Fitting a nanobody to a helix and its neighbouring strand

The site on this orphan protein from Gammaproteobacteria poses a mixed chemical problem. A helix and a strand present leucine, phenylalanine and other nonpolar side chains among charged groups, so a binder must cover the oily surface without stranding the polar atoms beside it. Every structure and binding effect described here comes from a prediction model's assessment of the interface, and none is measured.

Target sequence: MELYKQEFGQNFDLGFDFKDHPYLIDKSWHNDQCPSFYFKVGEQYYVLWVDYADVEQREEDTPRYVIVEAINEGTSELPEVYAGGGKIVFECEGYTDLKLFLACSQQSHVTH

Starting nanobody: DVQLVESGGGLVQAGGSLRLSCAASGFTFSDAVMYWGRQAPGKGREWVSGIDPDGDSTAYASSVKGRFTISRDNAKNTLYLQMNNLKPEDTALYYCVKTEEIEDEDGDGITYINYWGQGTQVTVSS

In silico complex, binder last:
Amino acid sequence: MELYKQEFGQNFDLGFDFKDHPYLIDKSWHNDQCPSFYFKVGEQYYVLWVDYADVEQREEDTPRYVIVEAINEGTSELPEVYAGGGKIVFECEGYTDLKLFLACSQQSHVTH
Amino acid sequence: DVQLVESGGGLVQAGGSLRLSCAASGFTFSDAVMYWGRQAPGKGREWVSGIDPDGDSTAYASSVKGRFTISRDNAKNTLYLQMNNLKPEDTALYYCVKTEEIEDEDGDGITYINYWGQGTQVTVSS
Repeated sequence: MELYKQEFGQNFDLGFDFKDHPYLIDKSWHNDQCPSFYFKVGEQYYVLWVDYADVEQREEDTPRYVIVEAINEGTSELPEVYAGGGKIVFECEGYTDLKLFLACSQQSHVTH
Repeated sequence: DVQLVESGGGLVQAGGSLRLSCAASGFTFSDAVMYWGRQAPGKGREWVSGIDPDGDSTAYASSVKGRFTISRDNAKNTLYLQMNNLKPEDTALYYCVKTEEIEDEDGDGITYINYWGQGTQVTVSS
């Protein structure tokens, strides 16, 4: 069972199919407000926070998806990724907008 | 072959406005997800704004939201970025980007291929 479901419930709805985004690494923890995932673009780490679809279940009046800059205090083999104090680089309510951002963050260059 | 040609950059004072254009060819523009990226001196590339194929969905980096507007004209194969209330930190080389999404047949995820133009320089003086 996926970590975010272990930490936040079997029926937690990310609003997207997690399998479509294998570069997201689940770091969810039940003492946080919602599930979280980290990913890397070049040398920079980021954390994606995924809040509840139902606004009434959210602890903050924030968009469902928030991406912040993060720091890896571990190694590349054993990452310890922390989002505390990081700059918000993107936020949105719907998966369509999240998908637009994630598409460009996963770099594969072909210049013509 | 994919060609993306940006224009409309220049030197502008803080608080000013510029409109960037990107002429696209070599693919079906109306089927493509498009976005603007930028690169400031000595920094990595940064996503700025994206738009879906029909223009119904747009998204913005937090640093530009409320100041920049992405749009497209599918009849002219042209992508636009209207930049208002420009700040010195917006100084960068701005790139038009075509994103191609490739889904793995086994359902293991999504692979992205990005095609970048040559860029147009925007310089915002304080």

Numbering runs sequentially along each chain and follows no antibody scheme. At the start, the binder's framework residue W47 lies against target F90, F101 and C104, while its S62 forms a backbone hydrogen bond with target V89. In the binder's CDR3, E101 makes a salt bridge with target K99. Each trial alters the working design, the best one so far.

The first trial tries Y to V at position 112 in CDR3, and predicted binding drops. The tyrosine rests against A103 and Q106 of the target helix, whereas the valine variant has no reliable modelled placement. A short, branched side chain may be unable to span that surface.

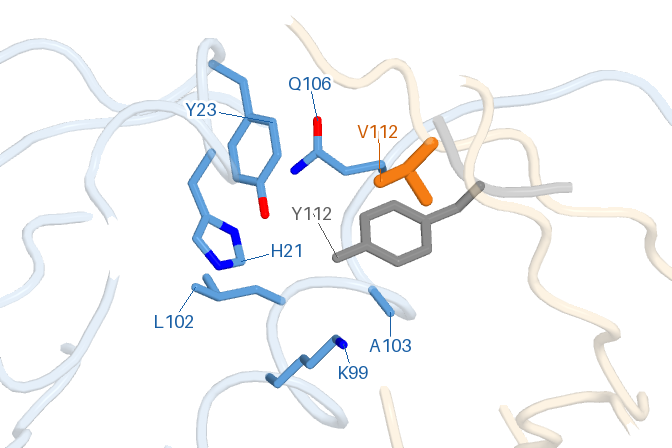
Y to V at position 112 near target A103 and Q106, with the old side chain gray, the new one orange and target residues blue. Throughout, dashed lines are the polar contacts of just the one model drawn; the description keeps to bonds found in a majority of the models.

D to E at position 108, placed in CDR3 of the working design, leaves predicted binding about where it was. Both acids merely graze target K19, so the extra methylene seems to find nothing useful.

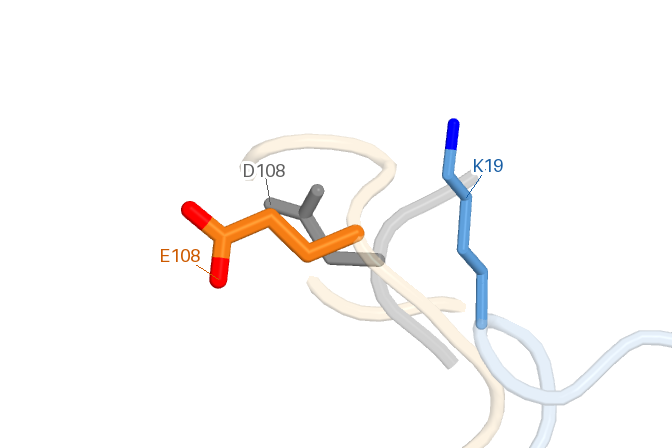
D to E at position 108, beside target K19.

Introducing V to M at position 33 in CDR1, with Y to L at position 112 and N to M at position 114 in CDR3, is expected to lower binding. Binder V33 originally touches target L100, Y112 covers the helix, and N114 skims its end. The variant cannot be positioned with confidence, and no single substitution can be blamed.

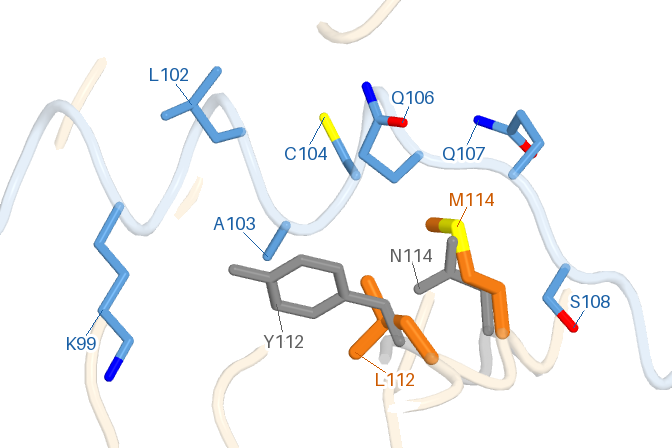
Y to L at position 112 and N to M at position 114, overlaid on the earlier pose near target A103, C104 and Q106.

With Y to L at position 35 in CDR1, I to F at position 51 and A to Y at position 59 in CDR2, and I to W at position 113 in CDR3, the modelled grip is looser. Binder Y35 had met target C104, and A59 had met target F90 and D97, while the two isoleucines contributed little contact. Three side chains grow, so crowding is possible, but there is no dependable complex to inspect.

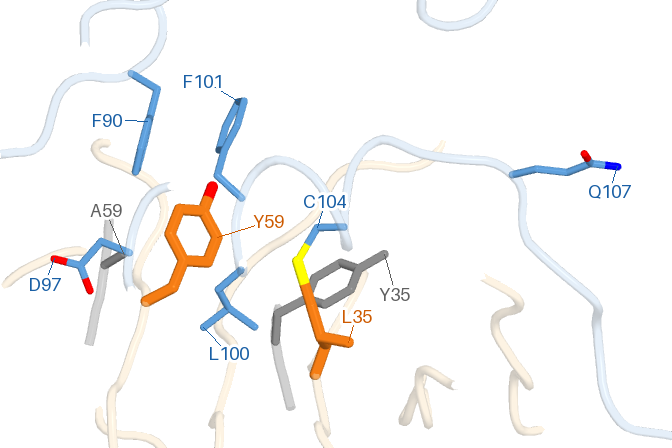
A to Y at position 59 and Y to L at position 35, with target F90, D97, L100 and C104.

For Y to H at position 112, predicted affinity falls. Again no convincing arrangement emerges to replace tyrosine's contacts with target A103 and Q106, which suggests that an aromatic ring alone is not enough.

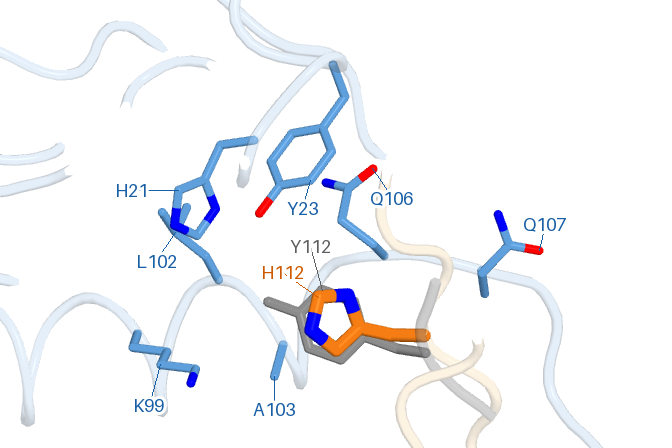
Y to H at position 112, near target A103 and Q106.

The next trial tries A to P at position 59, and binding rises greatly in the model. Proline keeps alanine's contacts with target F90 and D97 and adds L100. Binder Y35 now also touches that leucine and hydrogen-bonds to its backbone. The compact ring plausibly fills the space between target strand and helix while stiffening the binder's backbone. P59 enters the working design.

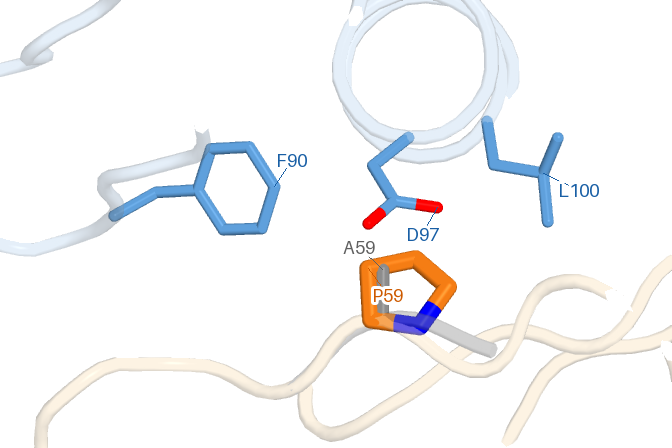
A to P at position 59, with target F90, D97 and L100.

D to Y at position 108 leaves computed binding essentially unchanged. The ring only brushes target K19 and P22. Elsewhere, binder N114 gains a backbone hydrogen bond with target S108, and binder Y115 meets target V110, without evident benefit. The aspartate stays.

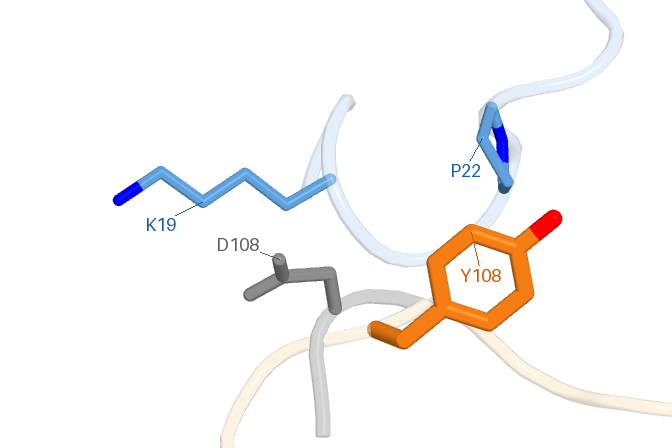
D to Y at position 108, near target K19 and P22.

Introducing Y to F at position 35, D to H at position 52 in CDR2 and N to D at position 114 is predicted to weaken binding. Phenylalanine keeps target C104 but loses both the packing and the hydrogen bond to L100. Histidine gains contact with target T96 and L100 and bonds to the T96 backbone, while the new aspartate remains peripheral. These mixed changes do not isolate a cause.

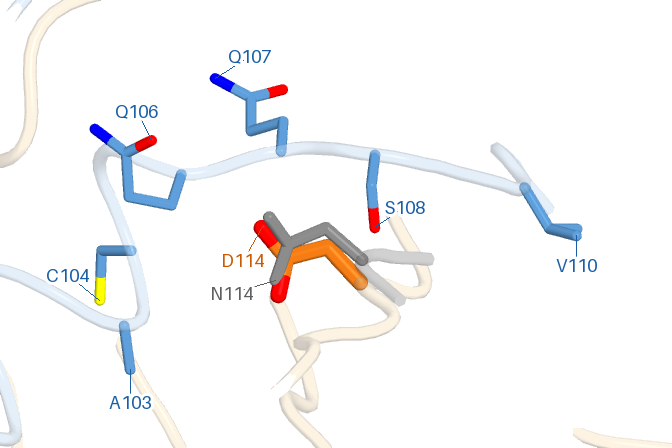
N to D at position 114, near target A103, C104 and Q107.

With Y to W at position 35, P to T at position 59 and T to V at position 99 in CDR3, the predicted grip is far looser. The first two positions had flanked target L100, with binder T99 lightly touching target A103 and C104. No trustworthy complex results, perhaps because both flanks of the leucine change at once.

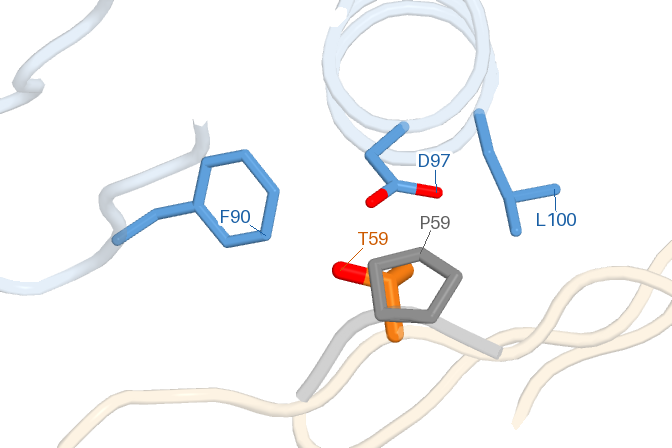
P to T at position 59, with target F90, D97 and L100.

For D to Y at position 52, computed affinity rises. Aspartate scarcely reached target L100, whereas tyrosine lies against T96 and L100 and hydrogen-bonds to the T96 backbone. A ring with a polar tip seems suited to this partly polar end of the helix. The gain comes even though binder V33 and Y35 lose their hold on target L100, hydrogen bond included. Y52 is carried forward.

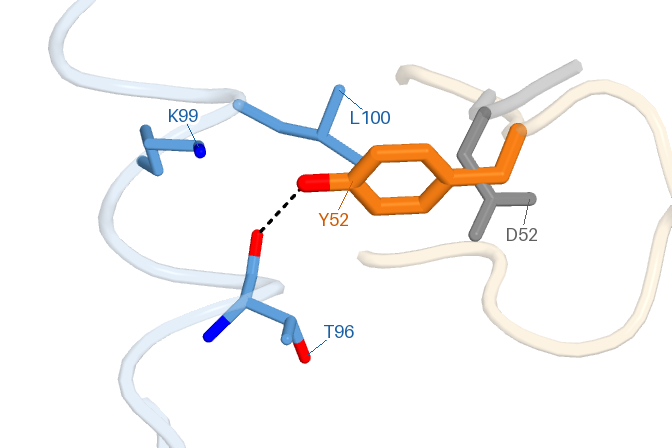
D to Y at position 52, with target T96, K99 and L100.

Another trial tries P to G at position 53 and P to A at position 59 in CDR2, with D to S at position 108 and I to V at position 110 in CDR3, and predicted binding drops. Position 53 has no stable contact either way, position 108 stays marginal, and alanine retains proline's partners. Valine loses the packing and backbone hydrogen bond that I110 made with target D20, and binder S57 loses its bond to target D97. Those losses, or the flexibility from removing two prolines, could outweigh a new contact between binder I113 and target H109.

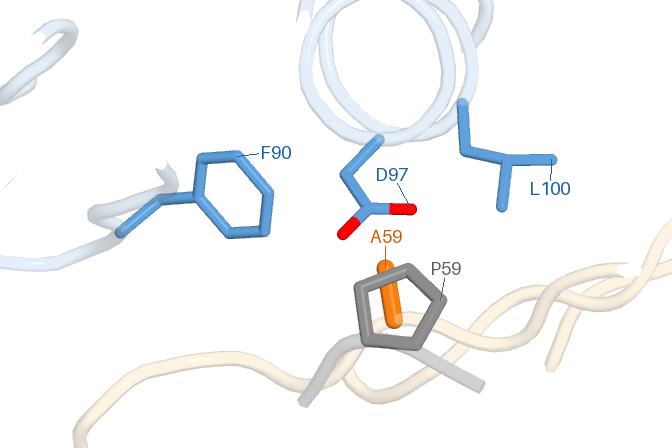
P to A at position 59, with target F90, D97 and L100.

V to D at position 33, Y to I at position 35 and T to L at position 111 in CDR3 together shift modelled binding favorably. Isoleucine settles against target L100 and C104, where tyrosine had come to have only a glancing contact with C104. Position 33 stays at the fringe of L100, and position 111 has no lasting contact. Better nonpolar packing is a plausible reason, though it is not tested alone. All three substitutions are kept.

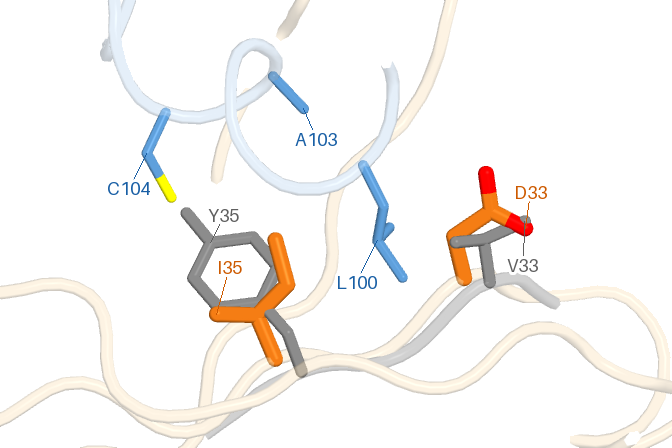
Y to I at position 35 and V to D at position 33, with target L100, A103 and C104.

Introducing D to S at position 108 is expected to leave binding intact. Serine, like aspartate, hardly meets target K19 and P22, so the charge appears unimportant. The working design is unchanged.

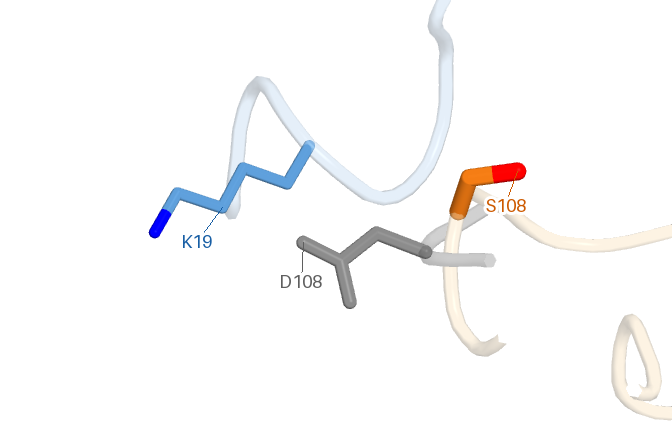
D to S at position 108, beside target K19.

With G to R at position 50 in CDR2, plus I to F at position 110, N to S at position 114 and Y to H at position 115 in CDR3, the computed grip is much looser. Beforehand, binder I110 and N114 bond to the backbones of target D20 and A103, and Y115 covers target V110. Arginine may be hard to accommodate where glycine sat near target L100, but without a credible modelled complex the cause remains open.

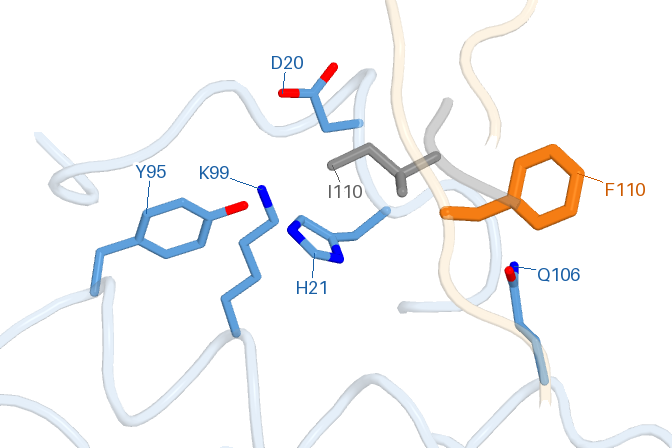
I to F at position 110, overlaid on the earlier pose near target D20 and H21.

For I to L at position 113, predicted affinity stays about level. Leucine reaches target H109, which isoleucine did not steadily touch, but this loop contact apparently adds little. It is not adopted.

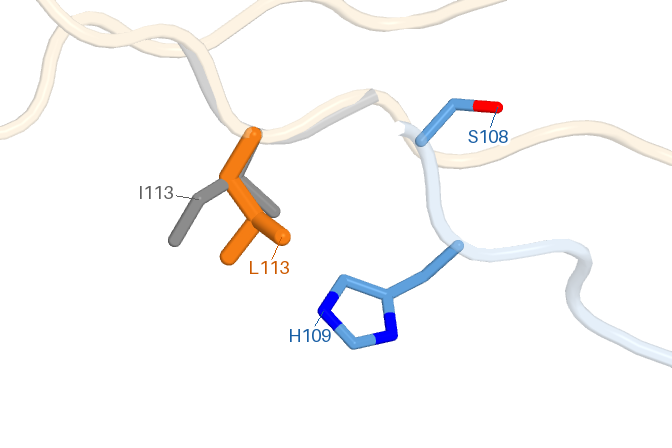
I to L at position 113, near target S108 and H109.

The next trial tries T to S at position 58 in CDR2, with I to V at position 102, Y to Q at position 112 and I to L at position 113 in CDR3, and binding rises in the model. Positions 58 and 102 remain without stable contacts, and leucine again meets target H109. Glutamine touches target A103 and Q106, where tyrosine by now held only A103; its flexible, polar side chain may suit that edge. Binder D33 packs against target L100, and Y52 gains hydrogen bonds to target D97, including its backbone. Meanwhile binder S57 releases target D97 and I110 releases target D20. All four substitutions are retained, with credit unassigned.

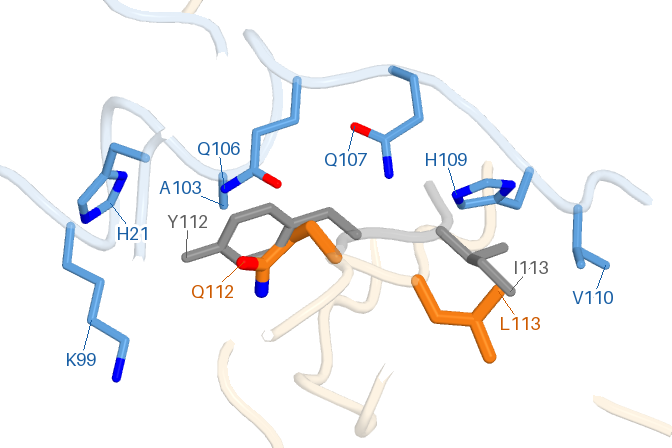
Y to Q at position 112 and I to L at position 113, with target A103, Q106 and H109.

This variant is the best overall, with a confidently modelled interface and far better predicted binding than the start.

Final nanobody: DVQLVESGGGLVQAGGSLRLSCAASGFTFSDADMIWGRQAPGKGREWVSGIYPDGDSSPYASSVKGRFTISRDNAKNTLYLQMNNLKPEDTALYYCVKTEEVEDEDGDGILQLNYWGQGTQVTVSS

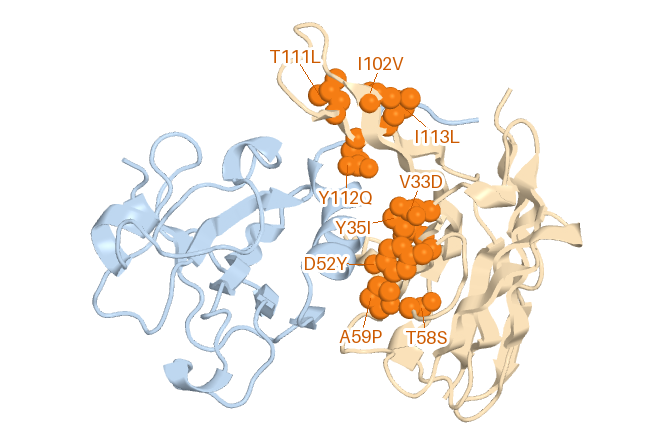
The whole final complex, with the target pale blue, the binder pale orange and side chains that differ from the start as orange spheres.

The predictions favor a binder that surrounds target L100 and its nonpolar neighbours F90, F101 and C104. The clearest preferences are proline at binder position 59 and tyrosine at 52, where it also bonds to target T96 and D97. Isoleucine at 35, supported only in combination, and the unvaried W47 complete this patch. Around it, binder S62 pairs with the target strand, E101 offers an acid to target K99, and N114 bonds to the target A103 backbone. Binder position 112 accepts tyrosine or, in the final setting, glutamine, while valine and histidine are disfavored. Position 108 is indifferent to the residues tried, and contact with target D20 appears dispensable. The predictions also caution against combinations that put bulky residues at binder positions 35, 50 or 59, although none of those substitutions is tested alone.